# Interface mutations in a minibinder against an actinomycete receiver domain

The starting design is a 72-residue helical minibinder that lies against a response regulator receiver domain-containing protein from Actinomycetes. All structures and binding effects described here are computational predictions, not measurements.

Target: MCGVIRVLVVDDEPDVRDLIVRWLRRDGHDVLASGSGAGALAAVEQHGMPDVALLDVAMPGMDGITLLTELRRRDPGLAAMFVTALWTPADMNRIRETGADHLAKPFTVTVLGHAVRRLAPGAGQ

Starting design: SPALEVEALLFYVLQVPTVIRKRLIRRVEASGGELSEEEKRRRIREIRRIFRRIVRRVKRIFERIIRELRAQ

The predicted pose of the binder on its target:
């Protein structure tokens, strides 16, 4: 049987974040959520590293790209995906430099579920 | 399910005010030296307050629809 995927969701908009969390939990995933980059780092310190990180890009203080850099200090191979409204070409260039995937907002529940399973450790044997 | 479809629609609708809020804040931050840092923070706080009200109203409407669908 497939194990539970641990997903970190970071998005500064509470109602957007809550919907993503609800959908992932409906799929049976273990979800850790935060409204900020700093909050996400604190949550990981307390609860351990996730299998997959879903990171908003444009957030006040620590943006999602900086957050990924900090998370990868602990786990250089952390599977991550930026969840973004495709804000600017400059944002897209920064995302490309990280090597992580991105998923444009808005997306469907089905697309989200597929993306998480593709990123999970051990996927795609 | 009809309720899950309305949730998906809420997710789609919320992107618009969120993107507008983020663009407005970026413009205030990029205004250069014409505004003091304190005045920039005040304007950003005001923008956040306005958009929090908009998002709250949108969410209330959609949650009412979801509640109605689940009662069927």
């Amino acid at each position: 049987m497939c194990g539970v995927i641990r997903v970190l969701v970071v998005d500064d908009e509470p109602d957007v974040r809550d919907l993503i969390v609800r959908w992932l939990r409906r799929d049976g995933h273990d979800v850790l959520a935060s409204g900020s980059g700093a909050g996400a780092l604190a949550a990981v310190e307390q609860h351990g590293m996730p299998d997959v990180a879903l990171l908003d890009v444009a957030m006040p203080g620590m943006d999602g790209i900086t957050l990924l850099t900090e998370l990868r200090r602990r786990d250089p191979g952390l599977a991550a995906m930026f969840v973004t409204a495709l804000w600017t070409p400059a944002d897209m260039n920064r995302i490309r430099e990280t090597g992580a995937d991105h998923l444009a907002k808005p997306f469907t529940v089905t697309v989200l579920g597929h993306a998480v399973r593709r990123l999970a450790p051990g996927a795609g044997q | 399910s009809p309720a899950l479809e309305v949730e998906a629609l809420l997710f789609y609708v919320l992107q618009v005010p969120t993107v507008i809020r983020k663009r407005l804040i970026r413009r205030v931050e990029a205004s250069g030296g014409e505004l003091s840092e304190e005045e920039k923070r005040r304007r950003i706080r005001e923008i956040r307050r306005i958009f929090r009200r908009i998002v709250r109203r949108v969410k209330r409407i959609f949650e009412r629809i979801i509640r109605e669908l689940r009662a069927q």

The binder's first helix makes most of the interface. Its F11 sits among target V16, L19, I20, W23 and the K105–F107 loop. Binder E7 pairs with target R22 and R26, while binder R21 and K22 face an acidic patch formed by target D12, E13 and D56. From the second helix, binder V55 and K59 reach target D15.

Each variant is built on and compared with the template, the top-ranked design at that point. Residues belong to the binder unless labelled as the target's.

## 1. L4Y + A8I + R26Y

This variant ranks far worse than the starting design. Y4 and I8 add contacts with target R26 and V109, respectively, while Y26 trades a salt bridge to target D91 for contact with target T88. Added bulk or the lost charge pair could be responsible, but neither is tested alone.

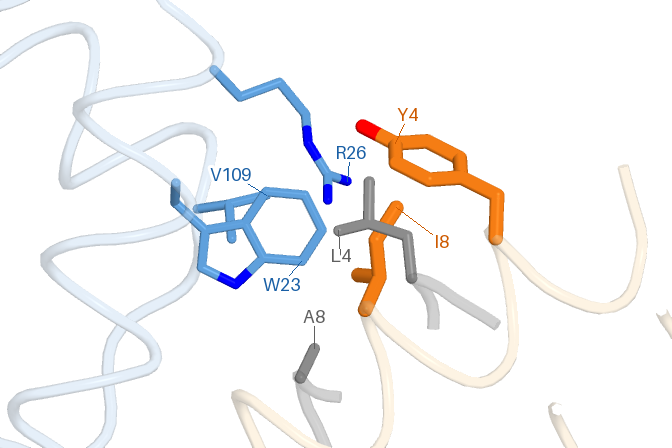
L4Y and A8I near target W23, R26 and V109, with old side chains in gray, new ones in orange and target residues in blue. Only one of the repeated predictions is pictured each time, with dashes for its possible hydrogen bonds; some don't hold up in repeat predictions, and the text doesn't count them.

## 2. E7Y + V55F

With E7Y + V55F, the ranking is about the same. Y7 gives up the salt bridges to target R22 and R26, but rests against target L19 and W23 and hydrogen-bonds to target R22. F55 contacts target E13 instead of D15. Aromatic packing may offset the lost charge pairs.

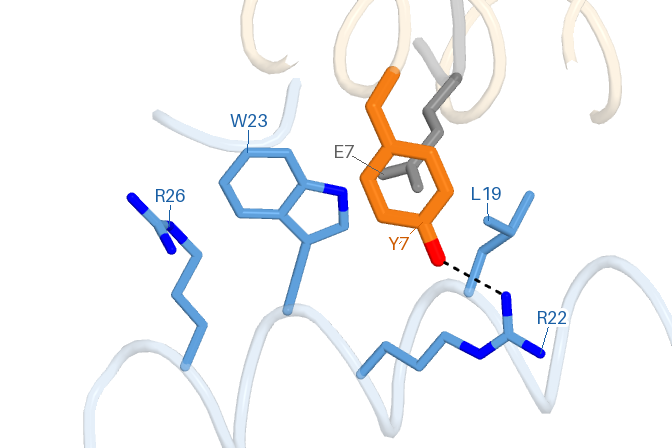
E7Y with target L19, R22, W23 and R26.

## 3. L4N + R26L + V55R

These mutations leave predicted binding essentially level. R55, on the second helix, forms salt bridges with target E13 and D15, whereas L26 loses the one to target D91. N4, like the leucine before it, only grazes the target. Gains and losses may cancel.

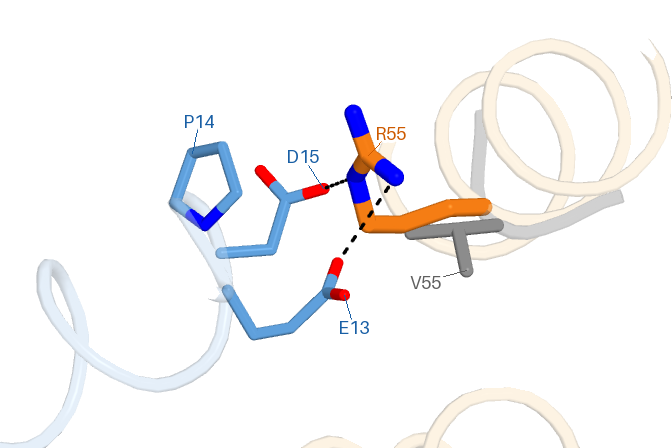
V55R beside target E13, P14 and D15.

## 4. T18V

T18V is predicted to bind better and becomes the template. Threonine only brushes target E13, while valine settles against it. Replacing a hydroxyl with a methyl group probably suits the nonpolar stem of that glutamate.

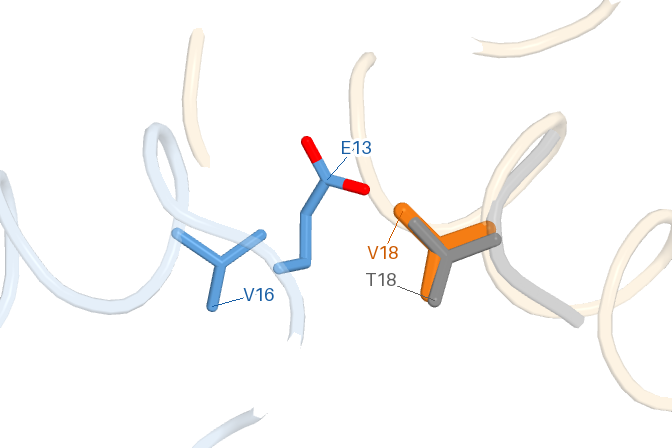
T18V next to target E13 and V16.

## 5. L4N + L10V + V18K

The combination ranks far worse. No reliable bound arrangement is predicted, so the new contacts cannot be read. In the template, L10 touches target L19 and V18 touches target E13. Changing these is a likelier cause than L4N, which is tolerated in variant 3.

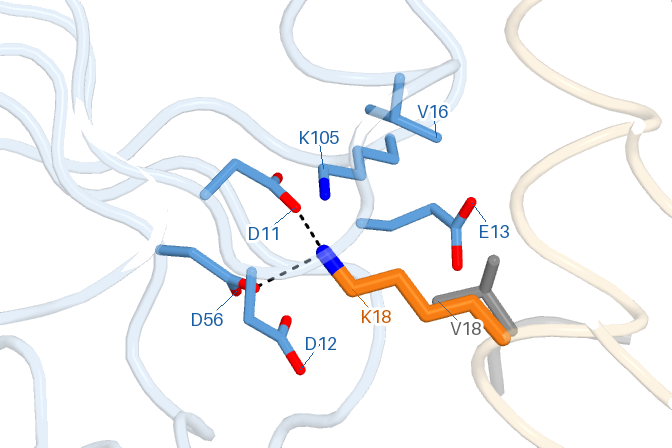
V18K and the target region around D12, E13, V16 and K105.

## 6. L10E + Q15Y

Predicted binding is worse for L10E + Q15Y. E10 adds a salt bridge to target R22, and Y15 adds target V16 to its contacts with target K105 and P106. However, E7, F11 and L14 lose contact with target L19, I20 and V16, respectively. The new interactions may come at the expense of nonpolar packing.

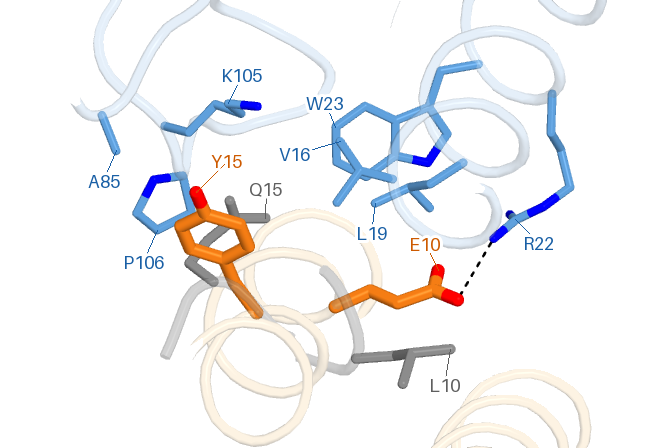
Q15Y and L10E with target V16, L19, R22, K105 and P106.

## 7. E7D

E7D ranks worse. The shorter aspartate keeps the salt bridges to target R22 and R26 but loses the hydrogen bond to target W23, and K22 slips off target A58. Charge alone is evidently insufficient, and aspartate's shorter reach or weaker helix preference may matter.

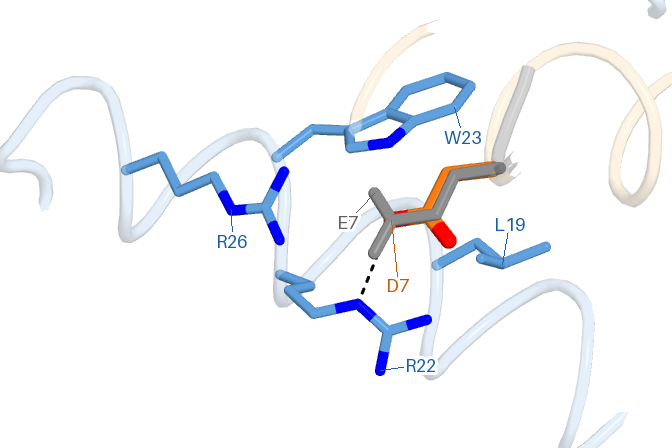
E7D facing target L19, R22, W23 and R26.

## 8. L4Y + V18P + K22H

This set makes no appreciable difference to the ranking. Y4 lies against target W23, and P18 keeps the contact with target E13. H22 touches target A85 but loses the salt bridges to target D12 and D56, along with an unfavorable approach to target K105. Relief of that repulsion may partly compensate.

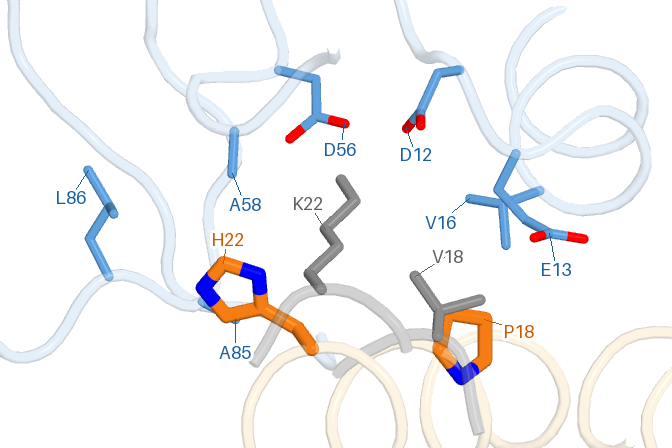
K22H and V18P near target D12, E13, D56 and A85.

## 9. E7Q + F11M + L14K

The variant is predicted to bind far worse. Q7 makes no lasting contact, and M11 stays in the hydrophobic patch but leaves target V16, K105 and P106. K14 pairs with target D15 yet brings positive charge close to target R22. Any of these changes could contribute.

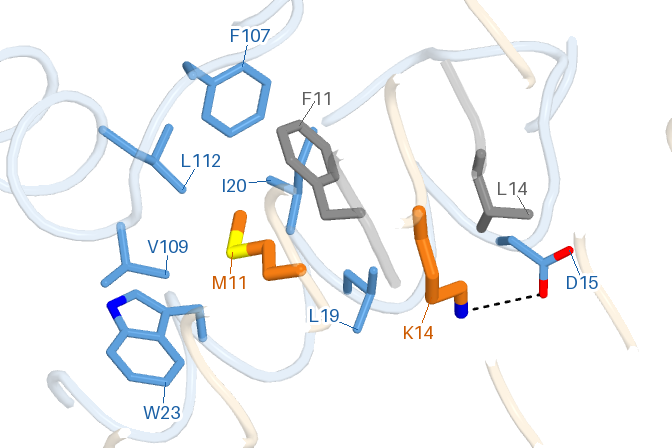
F11M and L14K with target D15, L19, I20, W23 and F107.

## 10. F11Q

On its own, F11Q ranks worse. Glutamine contacts target L19, W23 and V109 but loses target V16, I20 and the K105–F107 loop. A polar amide is probably a poor match for this largely nonpolar surface.

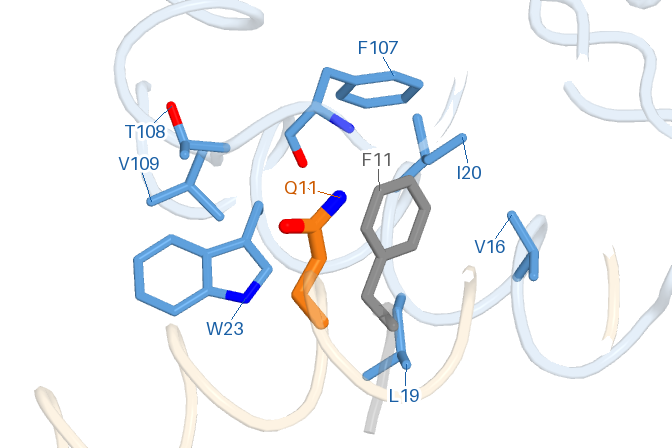
F11Q among target V16, L19, I20, W23 and V109.

## 11. F11L + E46R

F11L + E46R ranks better, and both mutations enter the template. L11 contacts target L19 and V109, a smaller footprint than phenylalanine's. Nearby, L4 now meets target W23 and R26, and A8 meets target W23. Position 46, on the second helix, has no stable target contact before or after. Leucine may let the first helix seat differently, although its effect is not isolated.

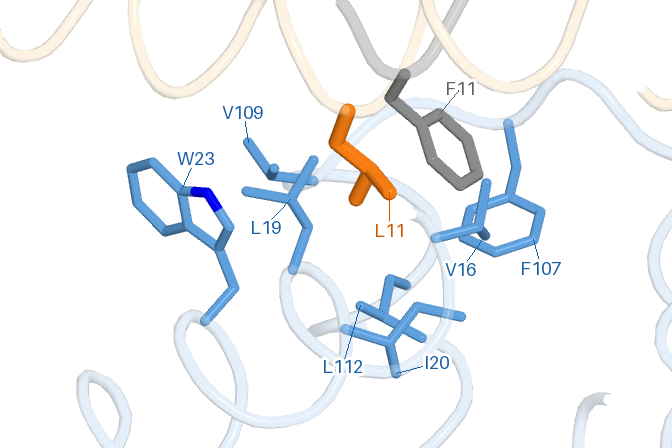
F11L among target V16, L19, I20, W23 and V109.

## 12. L11G + R21L

Predicted binding becomes far worse with L11G + R21L. Glycine scarcely reaches the hydrophobic patch, and L4 and A8 lose target W23. L21 cannot keep the salt bridge to target E13, though R48 forms one. An unfilled patch, a more flexible helix and the missing charge at position 21 are all plausible causes.

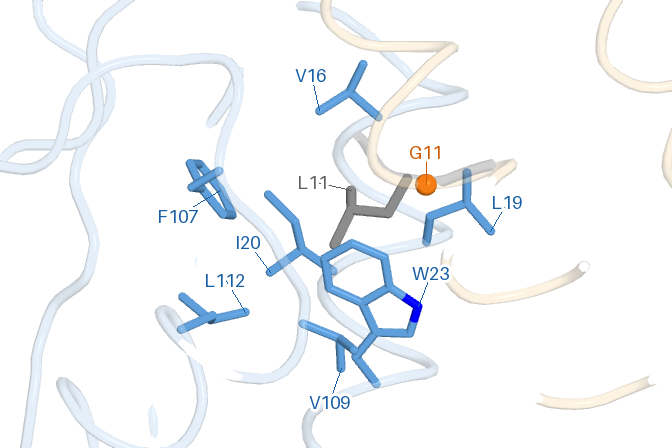
L11G opposite target V16, L19, I20, W23 and V109.

## 13. P17L + R21K + F51H

This variant is predicted to bind better, and all its mutations are carried forward. K21 preserves the salt bridge to target E13, H51 only skims that residue, and position 17 stays off the interface. Elsewhere, L11 exchanges target V109 for V16 and I20, and K22 moves from near target K105 to touch target L86. Removing a proline may regularize the first helix, but no single mutation can be credited.

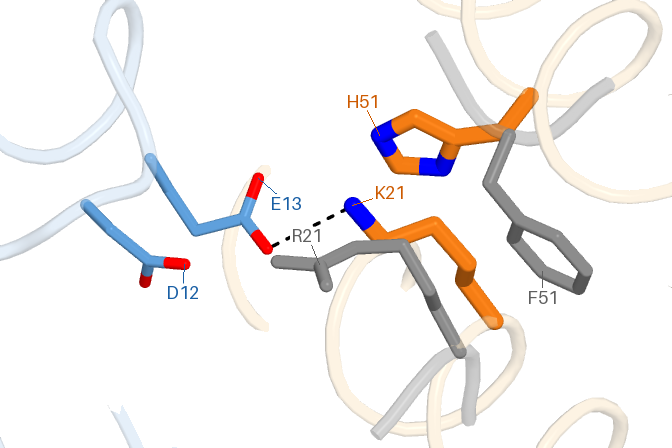
R21K and F51H near target D12 and E13.

## 14. L4K + Y12S

L4K + Y12S ranks worse. K4 largely withdraws from target W23 and R26, and S12 retains little of tyrosine's contact with the target P106–T108 loop. Both changes remove packing, and lysine may also be repelled by target R26.

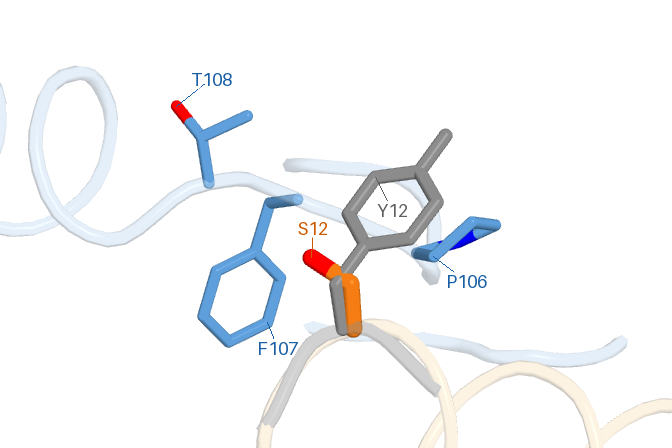
Y12S beside target P106, F107 and T108.

## 15. E7M

E7M ranks on a par with the template, which keeps its glutamate. Methionine exchanges the salt bridges to target R22 and R26 for contact with target W23. As in variant 2, packing appears able to substitute for charge here.

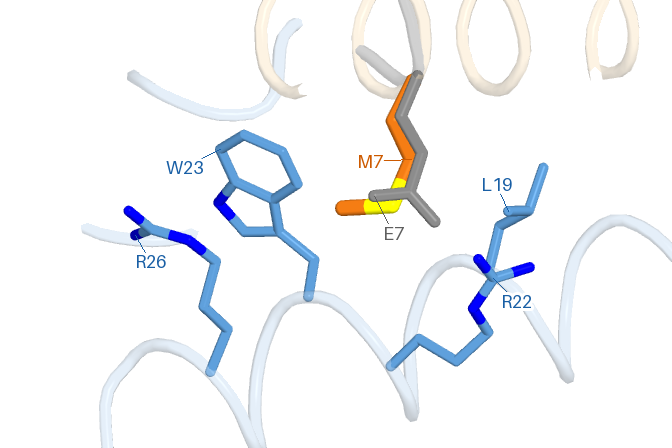
E7M with target L19, R22, W23 and R26.

## 16. L11A

L11A is predicted to bind far worse. Alanine still touches target L19 but no longer reaches target V16 or I20. Since alanine favors helices, this single mutation points to the loss of hydrophobic bulk as the cause.

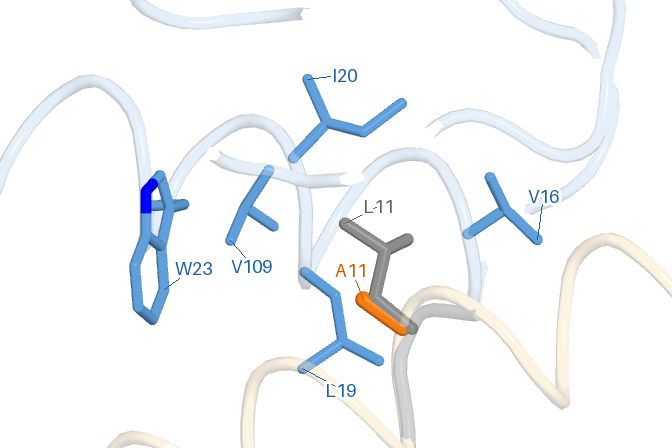
L11A facing target V16, L19, I20 and W23.

## 17. L11Y + K21M + R70H

Together, these mutations rank far worse. Y11 extends to target W23, P106 and F107, but L4 and A8 lose their contacts with target W23. M21 loses the salt bridge to target E13, while H70 removes a like-charge approach to target R26. A hydroxyl in the nonpolar patch or the lost salt bridge may outweigh the broader contact.

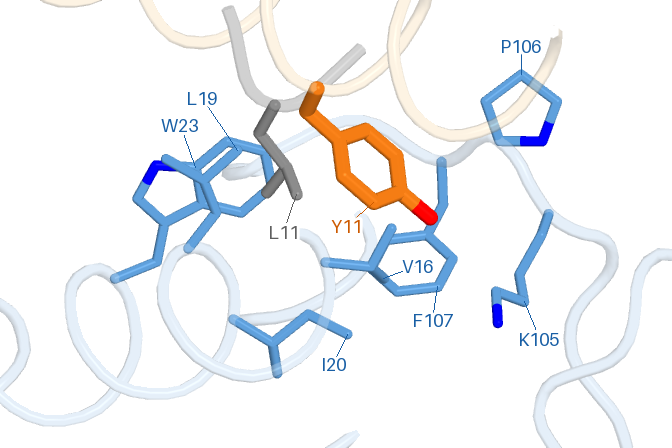
L11Y among target V16, L19, I20, W23, P106 and F107.

## The final design and the target's preferences

The best design is variant 13, which carries F11L + P17L + T18V + R21K + E46R + F51H. It ranks far better than the starting design, and its interface is predicted with confidence.

Final design: SPALEVEALLLYVLQVLVVIKKRLIRRVEASGGELSEEEKRRRIRRIRRIHRRIVRRVKRIFERIIRELRAQ

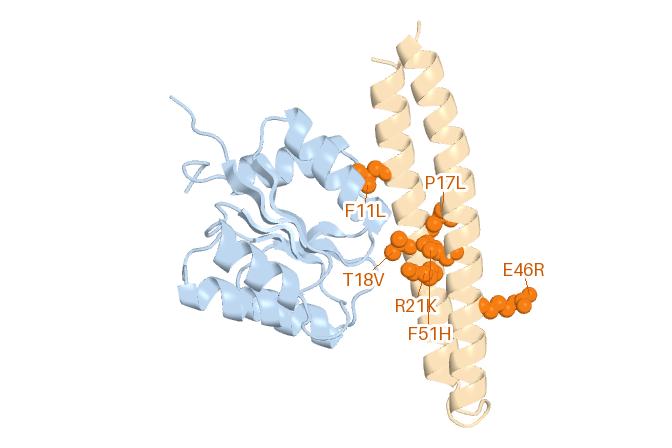
The final complex, with the target in pale blue, the binder in pale orange and side chains that differ from the start as orange spheres.

The predictions favor a helix laid across the target's hydrophobic patch, with a substantial nonpolar side chain at position 11 against target V16, L19 and I20. Leucine is present in the best designs, and phenylalanine outranks glutamine. Around this position, L4 and A8 meet target W23, L10 meets target L19, and Y12 and Q15 cover the target's P106–F107 loop.

At the acidic edge, the predictions favor valine over threonine at position 18 and probably a positive residue at position 21, both facing target E13. Both variants that remove that charge rank far worse, although each also alters position 11. K22 and K59 pair with target D12 and D15, though K22 is replaced without net loss in one combination. Position 7 accepts glutamate for the target's arginines or methionine for target W23.

The predictions disfavor small or polar residues at position 11, aspartate at position 7, and the joint loss of packing at positions 4 and 12. New salt bridges bring no net predicted gain in the variants that add them, so the safer course appears to be preserving the hydrophobic fit first.